User: The target is a cold shock domain-containing protein from Actinomycetes.

Target sequence: MEHRGKVVRWEVDEGWGILESPAVDGPIWAHFSMIEADGFRSLTAGEDVRFAVERAEQDGCHWRAIRVRTA

Starting antibody Fv: VH: EVQLVQSGAEVKKPGESLKISCKGSGYTFTSSSIGWVRQMPGKGLEWMGDIDLSKSKTYYSEKFKVQVTISADKSISTAYLQWSSLKASDTAMYYCARTGGPDIYAFDYWGQGTLVTVSS VL: DIVMTQTPLSLSVTPGQPASISCRSSQSLPDDIARRILHWYLQKPGQSPQLLIYEASKRAEGVPDRFSGSGSGTDFTLKISRVEAEDVGVYYCMQLGSTRATFGQGTKVEIK

A model of the two together, with the target as the first chain:
């Protein structure tokens, strides 16, 4: 299931960040390697995104994003 | 076929400026990134930085951030690496490399290299 | 900063024998993610680097099946099942991040 959300913060040097969505209870960990884009894969805080989630324990998050696309 | 063709070897003196080029062909230039890699004589590979042509954004290694400028001219499918004032320690081979063909997030094609020699 | 550490830095191999090169990342990542961003390159004498293995284990086009890659998390291995004369050169692992890339120090492979 694909969700709509926003990038809460992005750790540029390490290539990961936190997403949020009204449809998902809690912060969502995301890594640049799951972004479907050409070239370098990065996000910016406040950016609108679409993604699927899976349960995963990472850096205090209980959710991990997969197949991330920019809006 | 994908090709990256770099400008020819350079012999310069300390303090001179230099701009070397990397021309891409055989693919959509503006949908990829071009990275620059230094190899000092007898040494390993060092990533210097990348230009993301699709986002028009440039990324630098901290080591090279203030030493070089990376740019591109999209109209002629060419990326550039530039020094405003060369030092003898800039003597090295410089490679450009493309990030990605379809579904490959790696430096999949490399230029032939540009040898830069800086000496008094 | 991310550091990629290769061992050994130099390797002398009798033709026909196997070779193994290790690469360790200072960045801890989930296994599937770590594999997606880990690549191997070969630089033969006098040549530009060439992509050998991408995403830890996938052979680039034209790469013989005697080359294989494996690993996850922080530890990765490149193996050559039977070293040939044309395999001499320097092997680099590399992690390609979103805004930076890091090469290992290189492993020089020689015959004898």
């Amino acid at each position: 299931m694909e969700h709509r959300g926003k990038v809460v913060r992005w750790e540029v040097d390490e290539g990961w960040g936190i997403l949020e969505s009204p449809a998902v209870d809690g912060p969502i960990w995301a890594h640049f390697s799951m972004i479907e884009a050409d070239g370098f894969r990065s996000l910016t805080a406040g950016e609108d995104v679409r993604f699927a989630v899976e349960r995963a324990e990472q850096d205090g998050c209980h959710w991990r994003a997969i197949r991330v696309r920019t809006a | 076929e994908v090709q990256l063709v770099q400008s020819g070897a350079e012999v310069k003196k300390p303090g001179e400026s230099l701009k070397i080029s990397c021309k891409g062909s055989g693919y959509t230039f503006t949908s990829s990134s071009i990275g620059w890699v230094r190899q000092m004589p007898g040494k390993g590979l060092e990533w210097m930085g990348d230009i993301d042509l699709s986002k028009s954004k440039t990324y630098y290694s901290e080591k090279f951030k203030v030493q070089v400028t990376i740019s591109a001219d999209k109209s002629i499918s060419t990326a550039y690496l530039q020094w405003s004032s060369l030092k003898a320690s800039d003597t090295a081979m410089y490679y450009c490399a493309r990030t990605g063909g379809p579904d490959i997030y790696a430096f999949d094609y490399w230029g032939q290299g540009t040898l830069v020699t800086v000496s008094s | 900063d991310i550091v990629m550490t290769q061992t050994p830095l130099s390797l002398s191999v009798t033709p026909g024998q196997p070779a193994s090169i290790s690469c360790r990342s200072s960045q801890s990542l989930p296994d599937d993610i770590a594999r997606r961003i880990l690549h191997w390159y070969l630089q033969k004498p006098g040549q530009s680097p060439q992509l050998l293995i991408y995403e830890a284990s996938k052979r680039a086009e034209g790469v013989p099946d005697r080359f294989s890659g494996s690993g996850s998390g922080t530890d990765f291995t490149l193996k050559i099942s039977r070293v040939e004369a044309e395999d001499v050169g320097v092997y680099y692992c590399m992690q390609l991040g979103s805004t930076r890339a890091t090469f290992g120090q290189g492993t020089k492979v020689e015959i004898k």

Every structure and change in binding here is a computer prediction, not a measurement.

With each chain numbered sequentially, what do heavy-chain P102N and light-chain I33L do?

Expert: Together they are predicted to strengthen binding, and this candidate becomes the parent sequence. Light-chain L33 lies against target W29, H31 and M34, as isoleucine does, while neither residue at heavy-chain 102 makes a lasting contact. Elsewhere, heavy-chain D52 gains contact with target G39 and F40, and heavy-chain Y105 leaves target F32 and F40. Neither change can be credited alone.

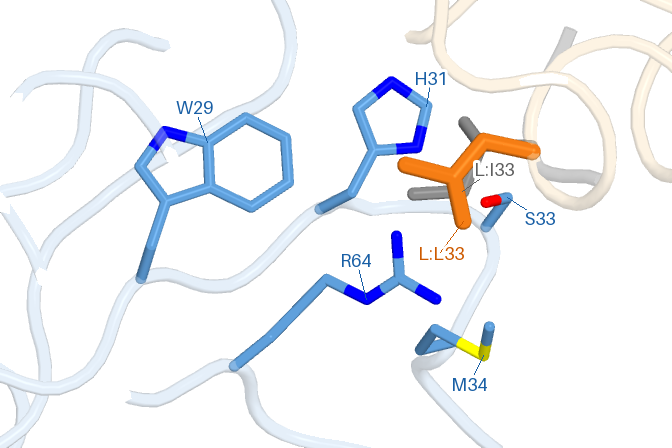
Light-chain I33L near target W29, H31 and M34, with the old side chain gray, the new one orange and target residues blue. Only one of the repeated predictions is pictured each time, with dashes for its possible hydrogen bonds; some don't hold up in repeat predictions, and the text doesn't count them.

User: What about heavy-chain D52Y and Y105L with light-chain R36K?

Expert: This candidate is less likely to bind, by the model. The replaced residues hydrogen-bond to the target backbone at F40, A37 and S33, respectively. Their replacements still touch the target but make none of those bonds, which may outweigh a new salt bridge between heavy-chain D103 and target R41.

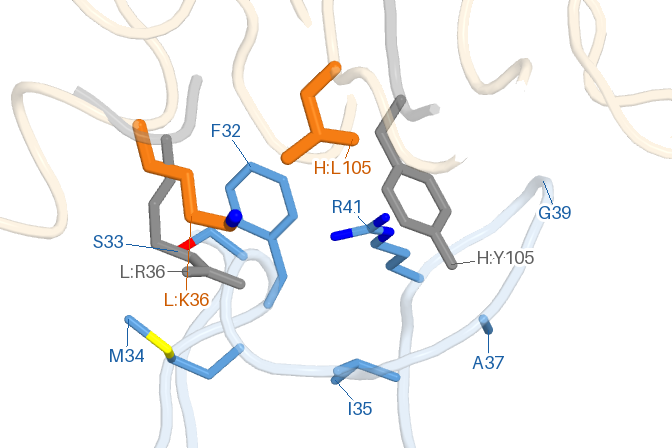
Heavy-chain Y105L and light-chain R36K near target S33, M34, A37 and R41.

User: How do heavy-chain D52I and Y59S fare?

Expert: They are predicted to be very damaging. In the parent sequence both residues rest against target F40, and heavy-chain D52 also bonds to its backbone. The candidate cannot be placed reliably on the target, so lost support around F40 is only a plausible explanation.

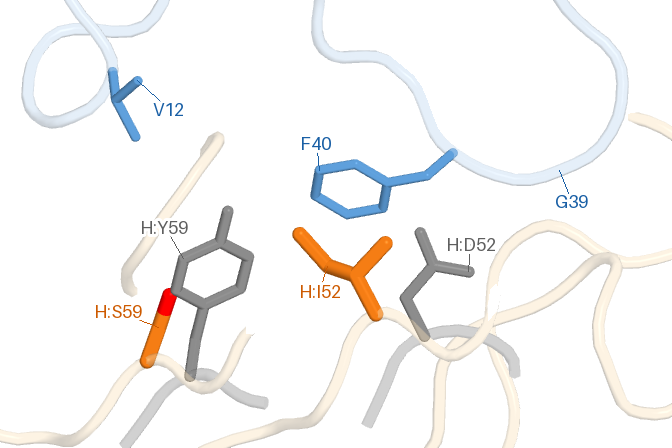
Heavy-chain D52I and Y59S with target V12, G39 and F40.

User: And heavy-chain Y105N by itself?

Expert: It is predicted to weaken binding greatly. The tyrosine leans on target R41 and hydrogen-bonds to the backbone of target A37. The shorter asparagine may fail to replace it in this setting, but there is no dependable structure to show that.

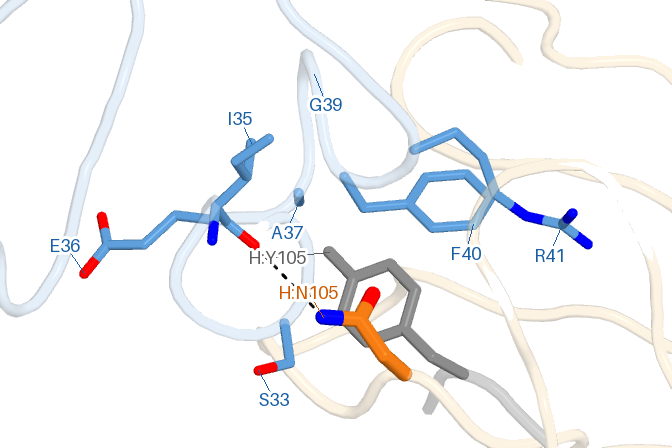
Heavy-chain Y105N with target A37, G39, F40 and R41.

User: What does heavy-chain T99I do?

Expert: It is predicted to diminish binding, so the parent sequence stays. Threonine has no stable contact, whereas isoleucine reaches target G39 and F40. However, heavy-chain D52 loses its contact with that glycine and its bond to the target F40 backbone. Other contacts shift too, so the rearrangement may cost more than it gains.

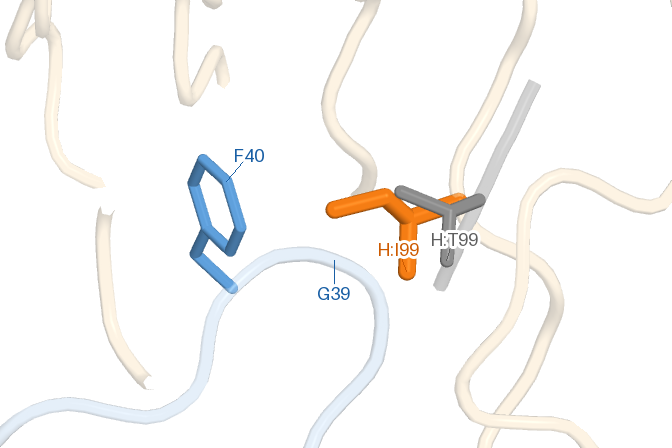
Heavy-chain T99I beside target G39 and F40.

User: What happens with heavy-chain D52S, N102P and Y105N?

Expert: The combination is predicted to boost binding greatly and becomes the parent sequence. Heavy-chain S52 gives up the aspartate's contacts, the restored P102 meets target E36, and heavy-chain N105 hydrogen-bonds to the target backbone at both A37 and G39 while lying against R41. Heavy-chain S54 also gains a bond to target D38, and heavy-chain W47 and light-chain L96 close in on target F40.

Since Y105N alone is predicted to be very harmful, its effect appears to depend on its companions. They may let the target loop settle where a short amide can reach it.

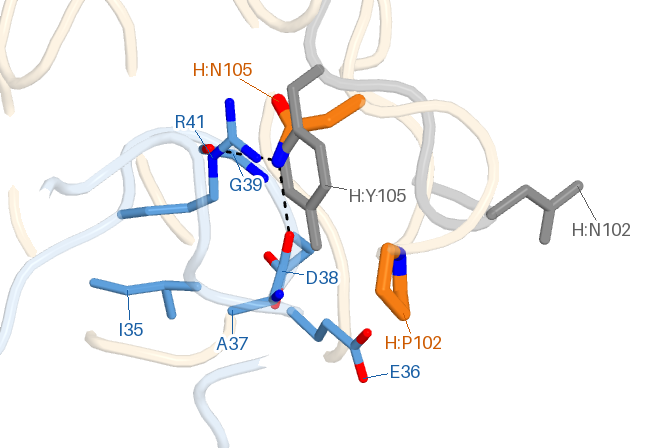
Heavy-chain Y105N and N102P near target E36, A37, G39 and R41.

User: How about heavy-chain S31N?

Expert: It is predicted to be tolerated, with no clear gain, and is not kept. Serine and asparagine both merely graze target D38.

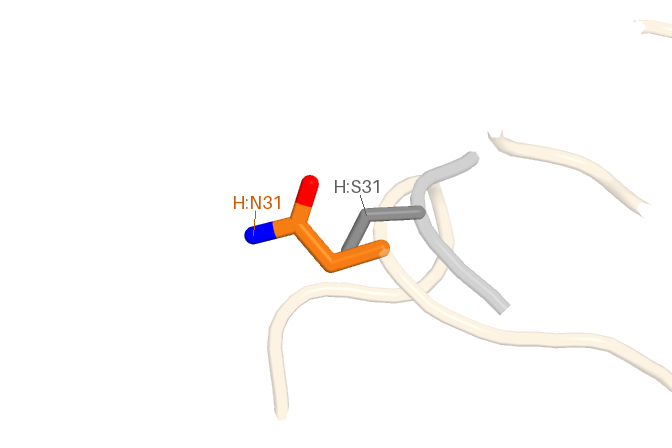
Heavy-chain S31N, with no target residue near enough to be drawn.

User: What about heavy-chain T99L with light-chain L29S and I37F?

Expert: This set is predicted to be very harmful. Heavy-chain L99 adds contact with target F40, and light-chain F37 reaches past target F32 to S33 and R41. But light-chain S29 nearly loses target H31, and the bonds from heavy-chain S54 to target D38 and heavy-chain N105 to target A37 disappear. Added bulk may displace the target loop, though no single change can be blamed.

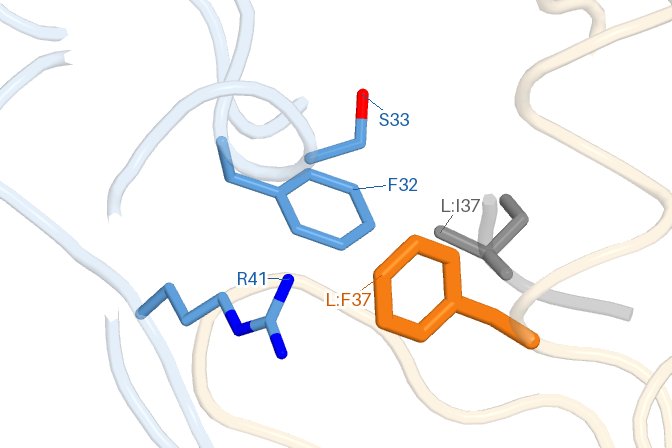
Light-chain I37F near target F32, S33 and R41.

User: And heavy-chain G100A and N105S with light-chain L33I?

Expert: By the model, this candidate is far less likely to bind. Heavy-chain S105 lacks the asparagine's bonds to the target backbone at A37 and G39, perhaps because serine is too short. Light-chain I33 loses target W29, and heavy-chain A100 loses the glycine's faint contact with target D38 and G39. Any of these could contribute.

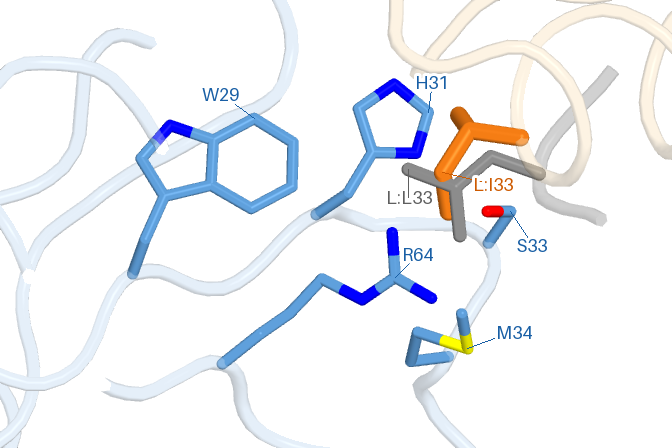
Light-chain L33I near target W29, H31 and M34.

User: What does light-chain S98R do?

Expert: It is predicted to weaken binding. Arginine keeps the serine's bonds to the target backbone at V12 and D13 and its contact with F32, and spreads across target V12 through G15. The contacts do not explain the loss.

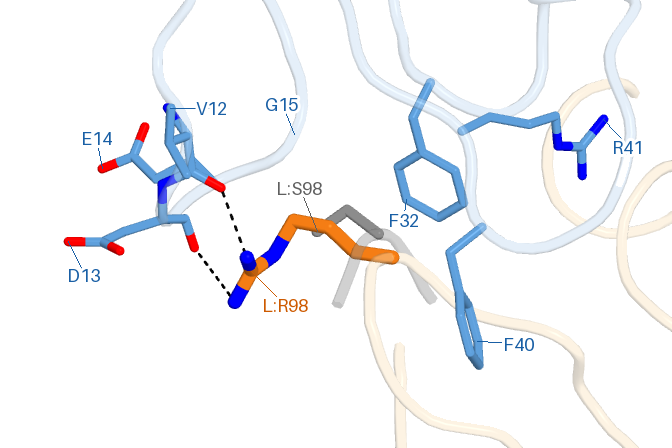
Light-chain S98R beside target V12, D13, E14, G15 and F32.

User: How do heavy-chain N105P and light-chain L33I fare?

Expert: The pair is predicted to be damaging. Light-chain I33 keeps the leucine's partners this time, but heavy-chain P105 only brushes target R41. Proline cannot donate hydrogen bonds, so losing those to target A37 and G39 is a likely cause. Light-chain R36 also loses its bond to the target S33 backbone.

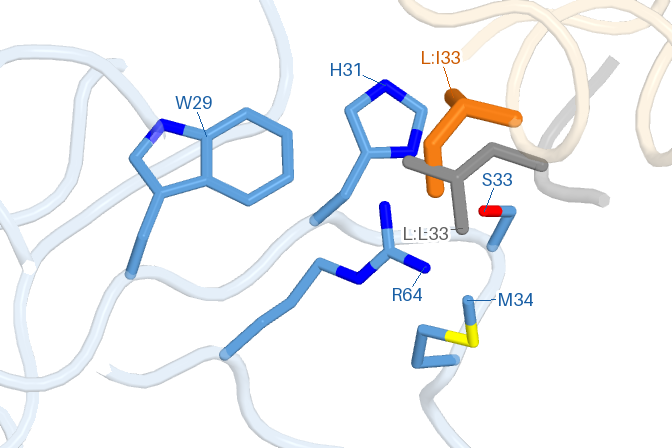
Light-chain L33I with target W29, H31, M34 and R64.

User: What about heavy-chain S54N with light-chain T99E?

Expert: These changes are predicted to diminish binding. Light-chain E99 turns the threonine's glancing contacts into packing against target V12 and S42, with a hydrogen bond to the latter. Heavy-chain N54, however, loses the serine's bond to target D38. That loss, or the cost of partly burying glutamate, may be responsible.

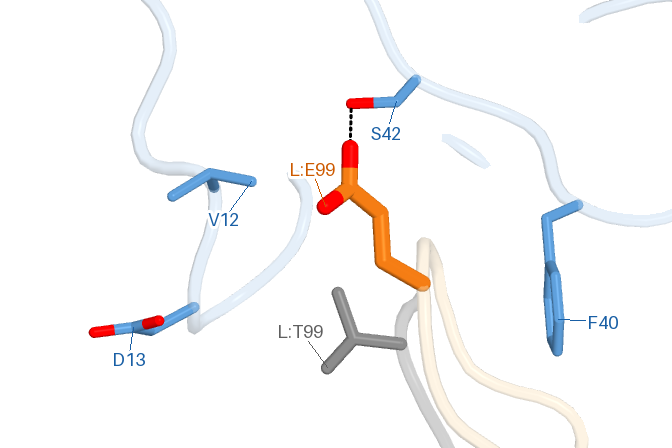
Light-chain T99E near target V12, D13, F40 and S42.

User: And light-chain L96F with G97V?

Expert: They are predicted to weaken binding sharply. In the parent sequence, light-chain L96 sits against target F40, and light-chain G97 skims target F32 and F40. Larger residues might crowd those rings, but the candidate yields no trustworthy arrangement to inspect.

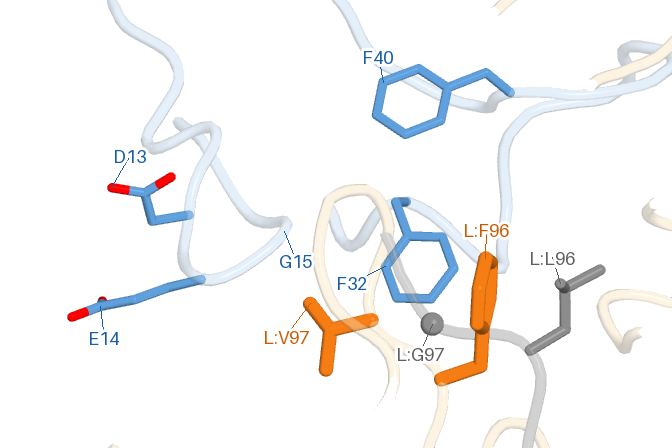
Light-chain L96F and G97V with target G15, F32 and F40.

User: What does light-chain G97R do alone?

Expert: It is predicted to be highly damaging. Arginine hardly touches target F32 and loses the glycine's slight contact with target F40, while heavy-chain N105 loses its bond to target A37. Together with the previous candidate, this suggests that the position needs glycine's small size or backbone freedom.

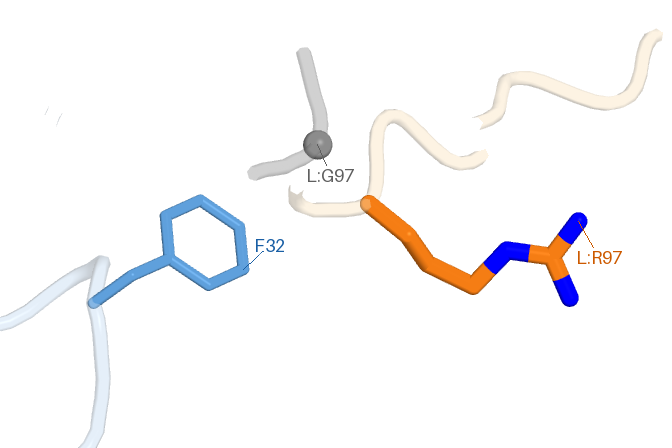
Light-chain G97R beside target F32.

User: How about light-chain D32Y and R100S?

Expert: Binding is less likely, by the model. Light-chain Y32 lies against target M34 and hydrogen-bonds to target R64, but gives up the aspartate's salt bridge to that arginine. The charge pair may be worth more than relief from repulsion by target E54. Light-chain 100 only grazes target F40 either way, though that change could also matter.

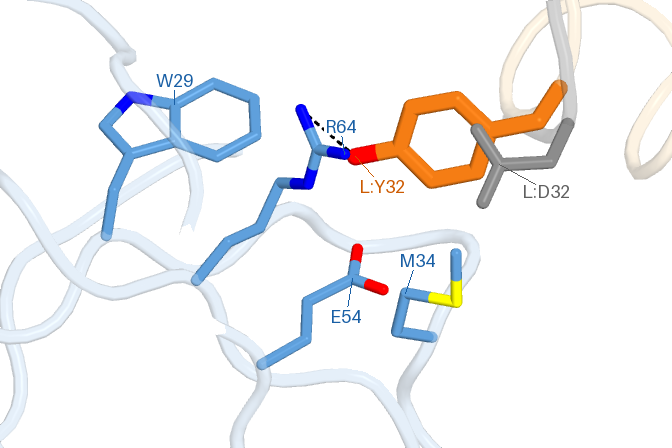
Light-chain D32Y near target W29, M34, E54 and R64.

User: What happens with heavy-chain T99F?

Expert: It is predicted to be harmless but no better, so the parent sequence stays. Phenylalanine keeps contact with target G39 and adds F40, while heavy-chain S54 loses its bond to target D38. The gain and loss may cancel.

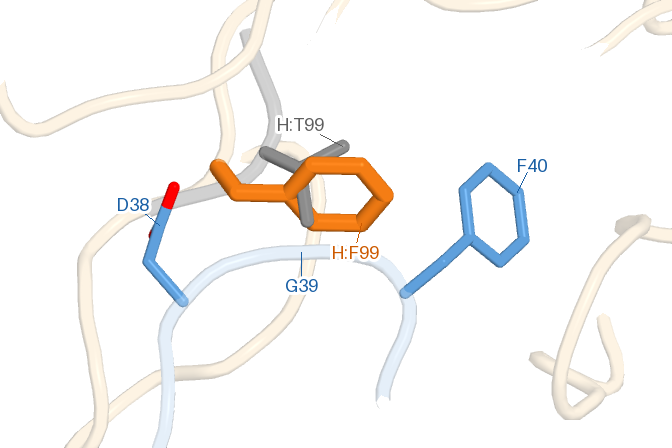
Heavy-chain T99F near target D38, G39 and F40.

User: And heavy-chain T99I on the current parent sequence?

Expert: Here it is predicted to be advantageous, and it is kept. Isoleucine also adds target F40 to the G39 contact, but the bond from heavy-chain S54 to target D38 survives. Heavy-chain N105 gains a hydrogen bond to target R41, and light-chain S98 trades a target backbone bond at V12 for one at R41. The contrast with the earlier T99I candidate may arise because heavy-chain D52, whose contacts are disrupted there, is now serine.

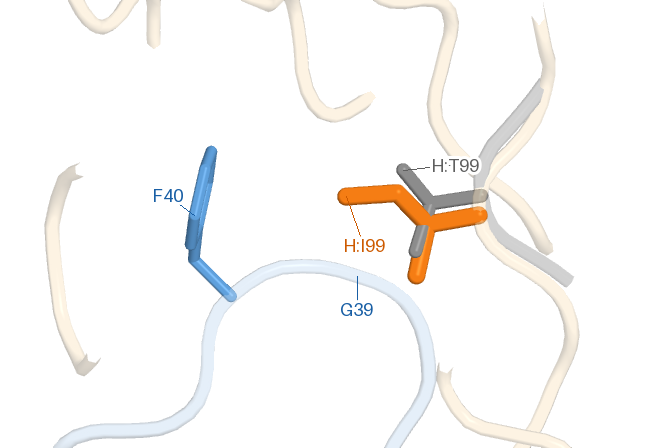
Heavy-chain T99I with target G39 and F40.

User: Which design comes out best overall?

Expert: That candidate does, and it is predicted to bind far more strongly than the start. It carries heavy-chain D52S, T99I and Y105N and light-chain I33L.

Its sequence: VH: EVQLVQSGAEVKKPGESLKISCKGSGYTFTSSSIGWVRQMPGKGLEWMGDISLSKSKTYYSEKFKVQVTISADKSISTAYLQWSSLKASDTAMYYCARIGGPDINAFDYWGQGTLVTVSS VL: DIVMTQTPLSLSVTPGQPASISCRSSQSLPDDLARRILHWYLQKPGQSPQLLIYEASKRAEGVPDRFSGSGSGTDFTLKISRVEAEDVGVYYCMQLGSTRATFGQGTKVEIK

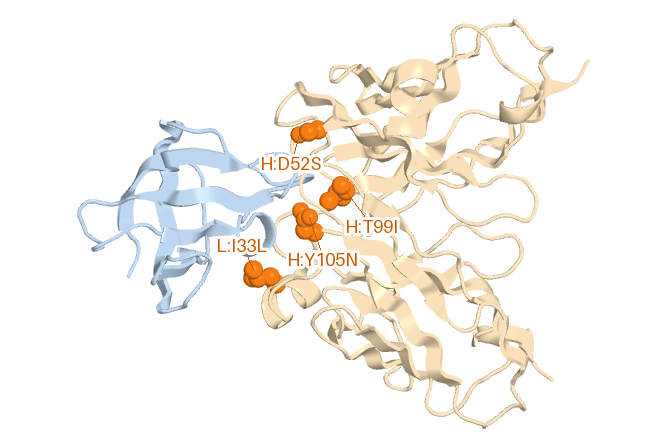
The whole final complex, with the target pale blue, the binder pale orange and side chains that differ from the start as orange spheres.

User: What does this target want from a binder?

Expert: The predictions favor a largely hydrophobic pocket around target F40, formed by heavy-chain W47, D50, Y59 and I99 and light-chain L96. Polar side chains hold the surrounding target loop: heavy-chain N105 bonds to target A37, G39 and R41, heavy-chain S54 to target D38, and heavy-chain K55 to the target F40 backbone. Heavy-chain N105 and I99 are favored only in candidates that also have S52 and P102.

Nearby, the predictions favor aliphatic light-chain L29, L33 and I37 over the target patch of W29, H31, F32 and M34. They also favor acidic light-chain D32 opposite target R64, and light-chain R36 and S98 bonding to the target backbone.

They disfavor enlarging light-chain G97 and trading hydrogen bonds or the salt bridge for bulk. Touching more of this target does not by itself improve predicted binding.